An isoleucine at the end of a helix lay at the heart of this site, with charged and polar residues on either side. The target was a GATA-type domain-containing protein from Pseudomonas, and the binder was a nanobody. Every structure and outcome here was predicted computationally, not measured.

Target sequence: MNCYICGVEAEAAYPYDGGERVTCRDCGVYQITDAVLRELGPRQLSLVGMREDLHRQRQIDAKLVADINTETVIWA

Starting nanobody: QLQLVESGGGLVQAGGSMRLSCAASGSSKTIMSGWHRQAPGKQRELVAAIRFRFIRYDDSVKGRFTISRDNTKNTVYLQMNSLKVEDTAVYYCARLEGIYGSHVYWGQGTQVTVSS

Co-folded model of the target and the binder:
């Protein structure tokens, strides 16, 4: 399976808490909601914008898994 | 643009309580908030974080500190109970704000001194 942000093969991805938890070598660990996943295809995540947002979330708390949801998603 | 107004802090006896506040003016959407602290000679460390319904505490403060928010005032709080001398530090508010192009804003820091 491929990372939703950068497209490289993800180290892990599995269903979790109304979405997917993804481990990407380049984007880090994140959770993405089913609501965002349903919009993928016609829309794509911004590579630069989404990585910056996840990084900023981790600056506040590196142990709370960064989240991509309908309120935080950055589309290309 | 966005301004953070931190309040609270000061000198308190061990076992006492104190409440820190961090208000954000300039109106944006708060994505995530947290409190960090830095004691003399130590690295800055997370104390508490809140994002929507998710809250996490550092183990050293769990059960004694409570992070909360008031969205109508765009303010995040840190209620500190059963204070120990080891809690002495400069406390920094962190706010992740914005709808587009996320930015982390840090407060200037608030000294908390717990005397025995």
């Amino acid at each position: 399976m491929n990372c939703y942000i950068c497209g490289v093969e993800a180290e892990a991805a599995y269903p979790y808490d109304g979405g997917e938890r993804v481990t990407c070598r380049d984007c880090g660990v994140y959770q993405i909601t089913d609501a965002v996943l349903r919009e993928l295809g016609p829309r794509q995540l911004s590579l630069v914008g989404m990585r910056e947002d996840l990084h900023r979330q981790r600056q506040i708390d590196a142990k709370l898994v960064a989240d991509i949801n309908t309120e935080t998603v950055i589309w290309a | 643009q966005l301004q953070l107004v931190e309040s609270g802090g000061g000198l308190v006896q061990a076992g006492g309580s104190m409440r820190l506040s961090c208000a954000a003016s300039g109106s944006s959407k708060t994505i995530m908030s947290g409190w960090h602290r830095q004691a003399p000679g130590k690295q800055r460390e997370l104390v508490a974080a809140i994002r929507f319904r998710f809250i996490r505490y550092d183990d050293s403060v769990k059960g004694r500190f409570t992070i909360s928010r008031d969205n109508t005032k765009n303010t995040v709080y840190l209620q500190m109970n059963s204070l120990k001398v080891e809690d002495t530090a400069v406390y920094y508010c962190a706010r992740l704000e914005g709808i587009y192009g996320s930015h982390v804003y840090w407060g200037q820091g608030t000294q908390v001194t717990v005397s025995s």

Numbering runs sequentially along each chain, not by an antibody scheme. In the starting model, the binder's Met32, His36 and Ala94 surrounded that isoleucine, target Ile60. The CDR2 loop faced the target loop beginning at Asp61, while CDR3 lay along the helix. Each design was made from the best so far, called the baseline, and compared with it.

The first design carried R51V. Binder Arg51, in CDR2, had hydrogen-bonded to target Gln57 and the backbone of Val65 while resting against Leu64. The variant was far inferior by the score and yielded no reliable model of the complex. Valine probably lacked both the reach and the donor groups for those bonds.

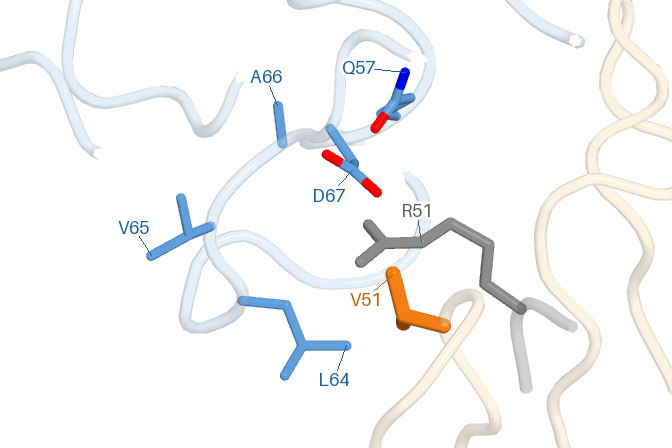
R51V is shown with the old side chain gray, the new one orange, and target residues including Gln57, Leu64 and Val65 blue. Dashes in these pictures mark polar contacts in a single prediction; the text follows the consensus of the predictions, so the two can differ.

Next, M32Y was paired with R56D. Binder Met32, in CDR1, had lain against target Gln57 and Ile60, while binder Arg56, in CDR2, had formed a salt bridge with target Asp61 and touched Lys63. The pair was expected to hurt greatly, and the nanobody's placement was uncertain. Either the bulky ring or the reversed charge could have been responsible.

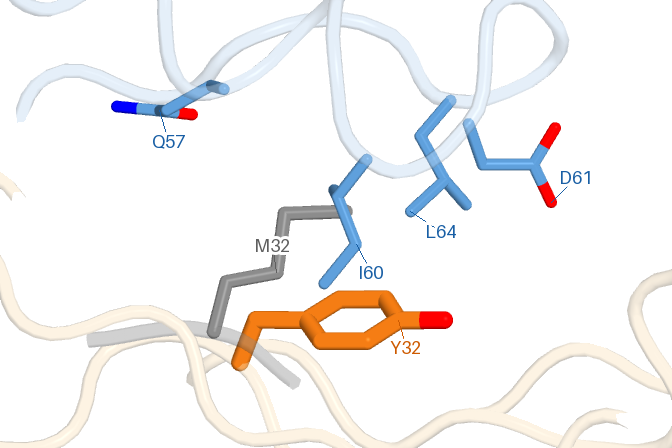
M32Y is shown with target Gln57, Ile60, Asp61 and Leu64.

R56D was then made alone, replacing the same partner of target Asp61. It was inferior by the score, though less severely than the pair, and again gave no dependable structure. Setting one carboxylate near another probably turned attraction into repulsion.

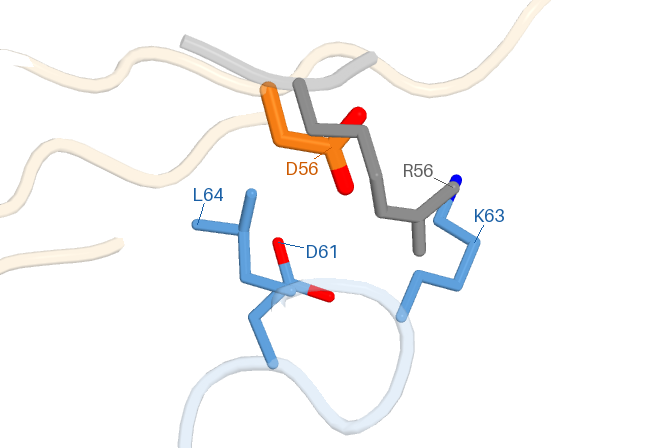
R56D appears beside target Asp61, Lys63 and Leu64.

R51F and R56M together changed the binder arginines that had bonded to target Gln57, Val65 and Asp61. This design scored as far inferior, with no trustworthy contacts to inspect. Both replacements were sizeable but nonpolar, suggesting that bulk could not stand in for charge and hydrogen bonding.

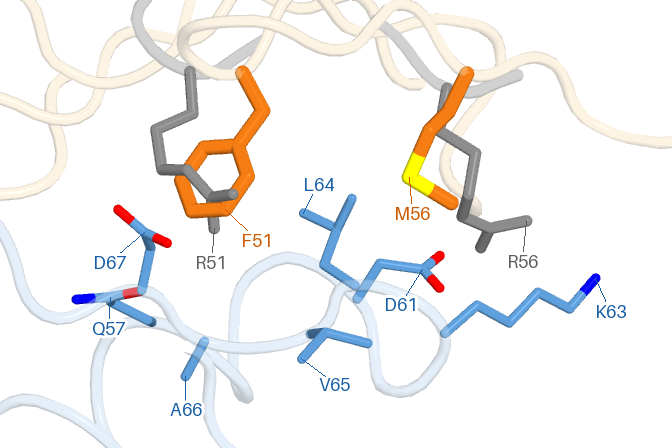
R51F and R56M are drawn with target residues including Gln57, Asp61 and Val65.

Another design combined M32N with R53Y. Binder Met32 had covered target Gln57 and Ile60, whereas binder Arg53, in CDR2, had no persistent partner. The mutations were expected to hurt badly, and the complex could not be modelled with confidence. Losing methionine's nonpolar contact was a plausible cause, although neither mutation was tested alone.

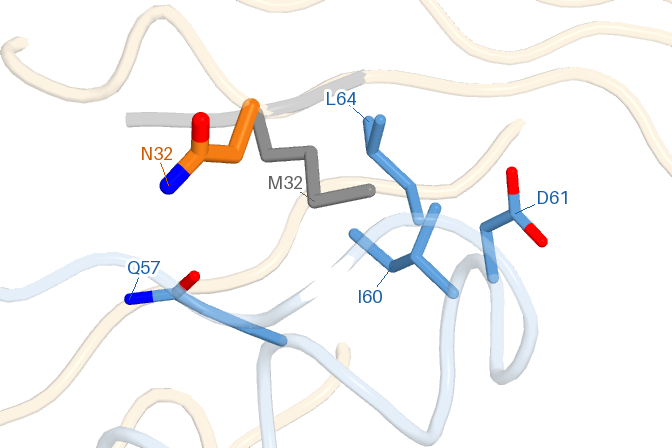
M32N is overlaid on the baseline pose near target Gln57 and Ile60.

A49V enlarged a CDR2 alanine that had touched target Asp61. The score was essentially unchanged, so the baseline stayed. Valine kept the contact, while binder Arg56 lost its packing against that aspartate. There seemed to be room for a little more bulk, but no reward for it.

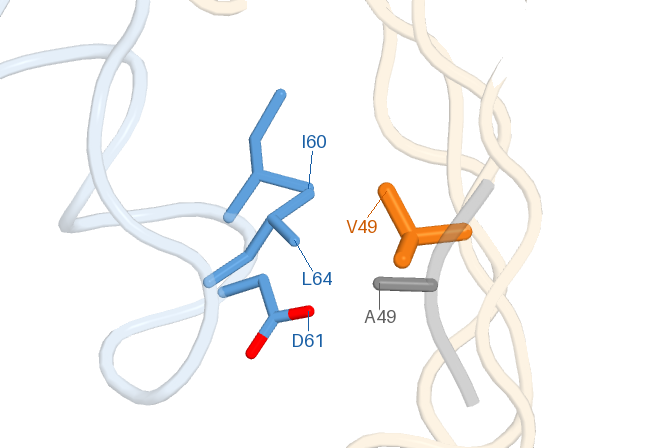
A49V is shown with target Ile60, Asp61 and Leu64.

G34H added a side chain where binder Gly34, in CDR1, had only grazed target Ile60. The result was far inferior by the score, and no bound arrangement could be trusted. The glycine may have been supplying space for the isoleucine, which a ring would have filled.

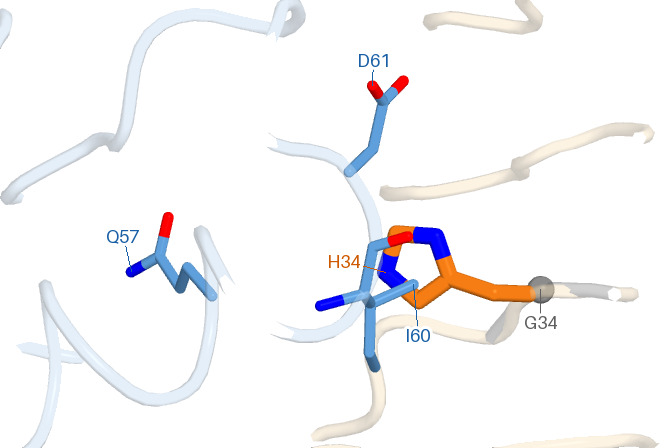
G34H is superimposed on the baseline pose beside target Gln57, Ile60 and Asp61.

G98R replaced a CDR3 glycine that had made no lasting contact with the target. It was expected to help greatly and became the baseline. The arginine formed a salt bridge with target Asp53, hydrogen-bonded to the backbone of Thr72, and lay against Thr72 and Ile74. Its length and positive charge probably let it engage the helix and a neighbouring loop at once.

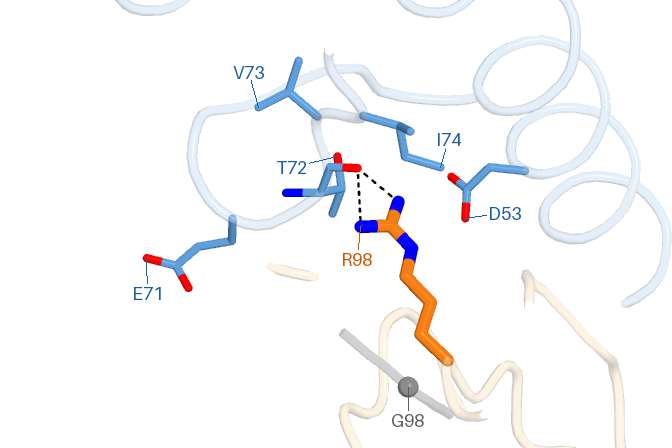
G98R appears with target residues including Asp53, Thr72 and Ile74.

R98G and V104E followed, removing that arginine's links to target Asp53 and Thr72 and changing a CDR3 valine that had rested on target Arg56 and Ile60. By the score, the combination was far inferior, and its binding mode was unresolved. Besides the lost salt bridge, placing a charge against the isoleucine may have been costly.

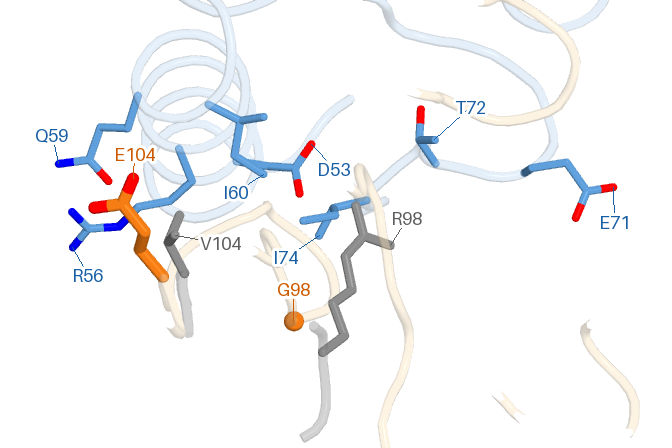
R98G and V104E are overlaid on the baseline pose near target Asp53, Arg56, Ile60 and Thr72.

F54E exchanged a CDR2 phenylalanine that had leaned on target Leu64. This design was superior by the score and was carried forward. Glutamate still touched the leucine, and binder Arg51 lost a contact with target Asp67. The contacts did not explain the gain.

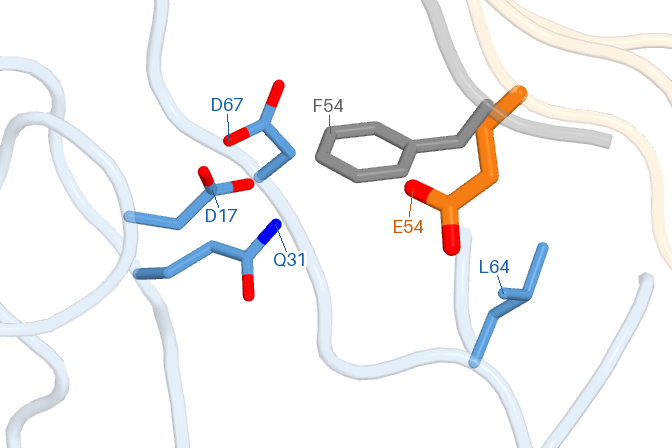
F54E is drawn with target Asp17, Gln31, Leu64 and Asp67.

A94Y put an aromatic ring where binder Ala94, in CDR3, had sat against target Ile60. It was expected to hurt severely, and no convincing complex emerged. A methyl group already reached the target here, so tyrosine was probably too large.

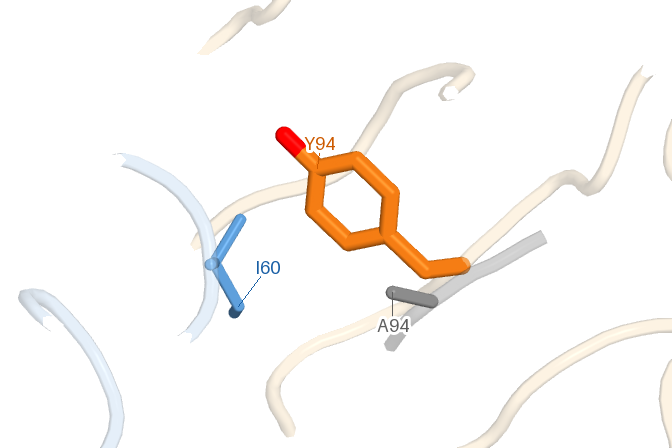
A94Y is shown beside target Ile60.

I31Q and S102L came together. Binder Ile31, in CDR1, had touched target Thr72, and binder Ser102, in CDR3, had hydrogen-bonded to target Asp53. The design scored about level with the baseline and was not kept. The glutamine retained the Thr72 contact and bonded to Asp53, while the leucine lay against target Glu52 and Asp53. Other contacts shifted both ways, including the loss of binder Ala94's contact with target Ile60, so gains and losses may have cancelled.

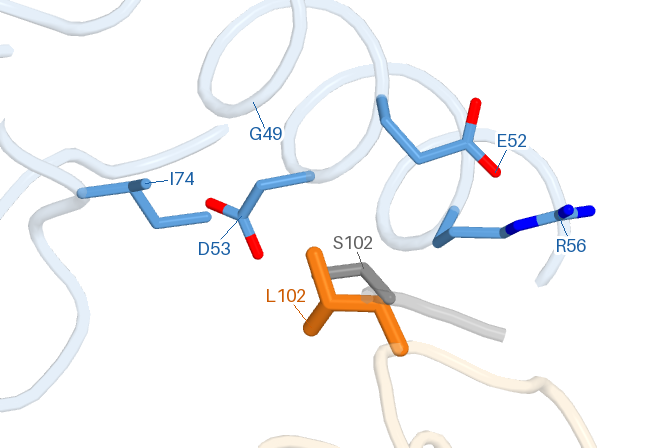
S102L appears with target residues including Glu52, Asp53 and Arg56.

A94M gave a long, flexible side chain to the binder alanine that had touched target Ile60. It was far inferior by the score, leaving the interface undefined. Taken with the tyrosine result, this suggested a shortage of space that flexibility could not overcome.

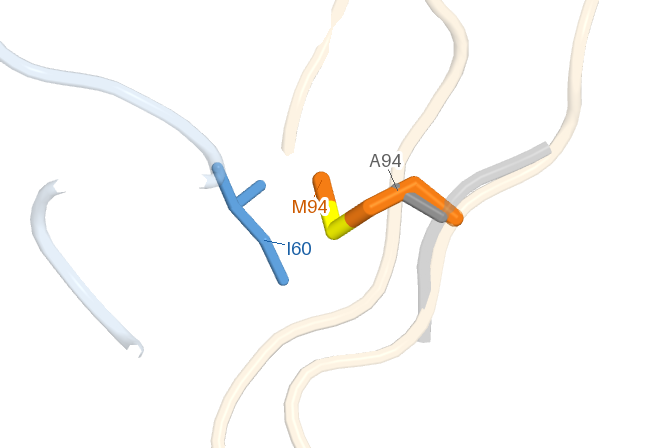
A94M is superimposed on the baseline pose beside target Ile60.

R98G, now alone, removed the binder arginine that had engaged target Asp53, Thr72 and Ile74. The mutation was expected to hurt. Glycine held no stable contact, and although binder Lys29 gained a salt bridge with target Glu71, it lost a hydrogen bond to that residue's backbone. The rearrangement apparently could not make up for the arginine.

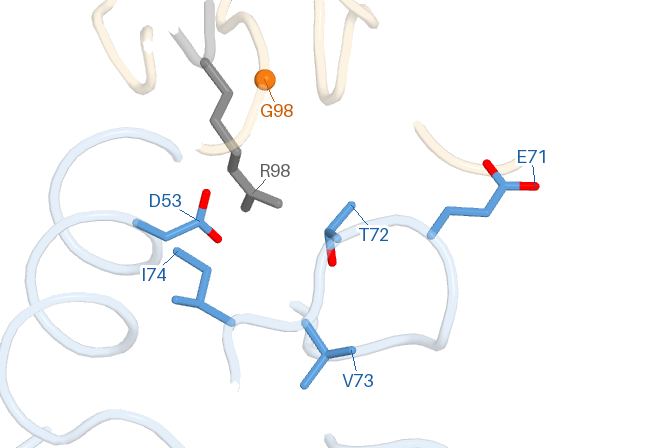
R98G is drawn with target residues including Asp53, Glu71, Thr72 and Ile74.

G34W placed tryptophan at the binder glycine that had brushed target Ile60. The score rated it far inferior, and the nanobody could not be placed reliably. As with histidine, crowding was the likely reason.

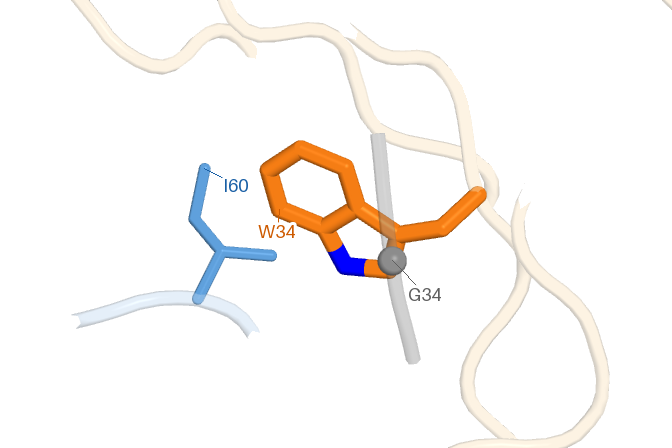
G34W is shown next to target Ile60.

M32Y was then combined with R98S. In this baseline, binder Met32 had touched target Gln57, Ile60 and Asp61, and binder Arg98 had spanned target Asp53 and Thr72. Together the mutations were expected to hurt greatly, and they gave no credible bound structure. Serine was probably too short for that span, and tyrosine may have crowded the helix, but their shares could not be separated.

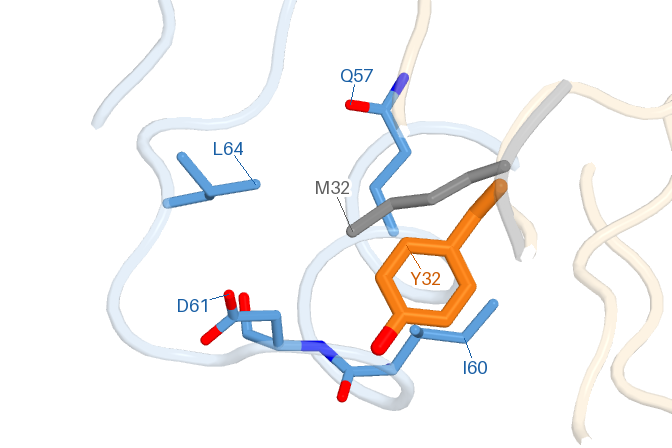
M32Y is overlaid on the baseline pose near target Gln57, Ile60 and Asp61.

S33N accompanied R56L. Binder Ser33, in CDR1, had only skimmed target Ile60, while binder Arg56 had paired with target Asp61 and touched Lys63 and Leu64. This design was far inferior by the score, with an uncertain interface. Leucine's inability to form the salt bridge offered an explanation consistent with the other replacements there, though asparagine may have contributed.

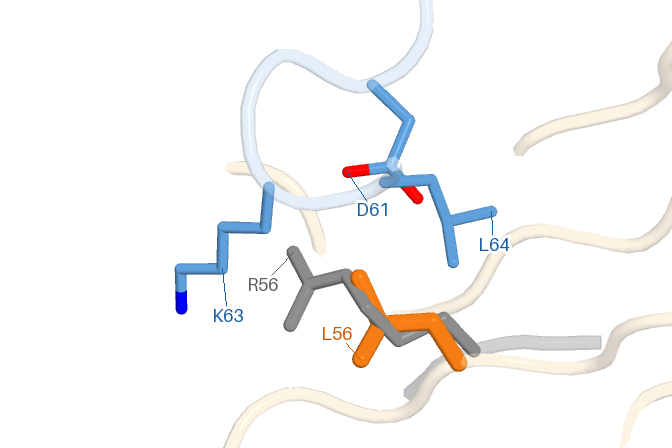
R56L appears beside target Asp61, Lys63 and Leu64.

I31G and F52G removed two hydrophobic side chains. Binder Ile31 had contacted target Thr72, and binder Phe52, in CDR2, had rested on target Glu71. The pair was expected to help and became the baseline. Neither glycine kept a regular contact. Among other shifts, binder Arg51 reached target Asp67 and binder Ser102 reached target Arg56, while binder Glu54 left target Leu64 and lay near the similarly charged Asp67. Trimming may have let the loops settle differently, but neither mutation could be credited alone.

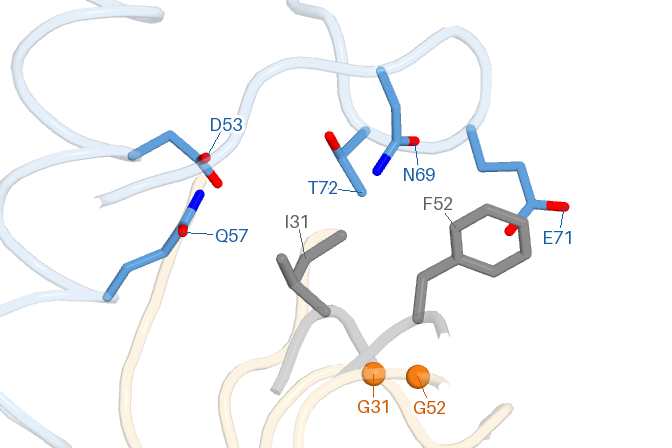
I31G and F52G are drawn with target residues including Glu71 and Thr72.

V104Y enlarged the binder valine that had nestled against target Arg56, Gln59 and Ile60. It proved far inferior by the score, and no dependable contacts could be assigned. A compact nonpolar side chain probably fitted this face of the helix better than a long ring with a polar tip.

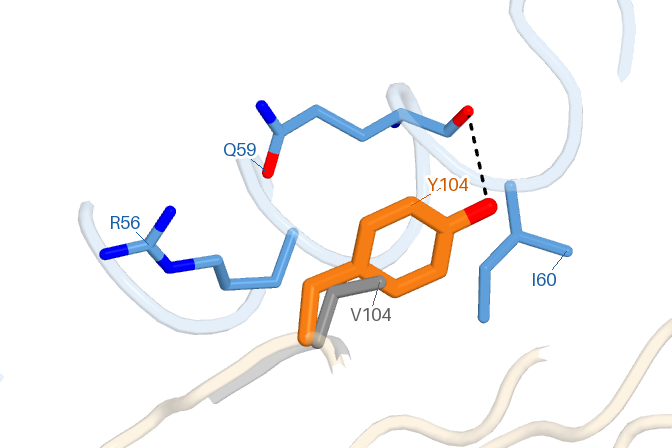
V104Y is shown with target Arg56, Gln59 and Ile60.

The best design in the series carried I31G, F52G, F54E and G98R. It was far superior to the start by the score, and its interface was predicted with confidence.

Final nanobody: QLQLVESGGGLVQAGGSMRLSCAASGSSKTGMSGWHRQAPGKQRELVAAIRGREIRYDDSVKGRFTISRDNTKNTVYLQMNSLKVEDTAVYYCARLERIYGSHVYWGQGTQVTVSS

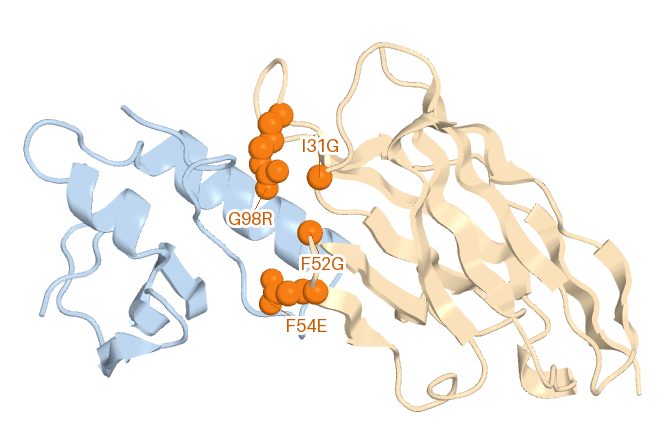
The whole final complex is shown with the target pale blue, the binder pale orange, and side chains that differ from the start as orange spheres.

Overall, the predictions favored a close fit around target Ile60: very small residues at binder positions 34 and 94, flexible methionine at 32 and compact valine at 104. Binder His36 bonded to the isoleucine's backbone, and binder Leu46 and Leu96 added packing nearby, though these were never varied.

Around that centre, they favored long, positively charged hydrogen-bond donors. Binder Arg51 served target Gln57 and the Val65 backbone, binder Arg56 paired with target Asp61, and binder Arg98 paired with target Asp53. Binder positions 49 and 102 appeared more forgiving, while glutamate at 54 and the glycine pair at 31 and 52 were preferred for less evident reasons. The changes to avoid, by these predictions, were replacing any of those interface arginines and putting bulky side chains at binder positions 34, 94 or 104, and probably 32, where the target's isoleucine seemed to need the room.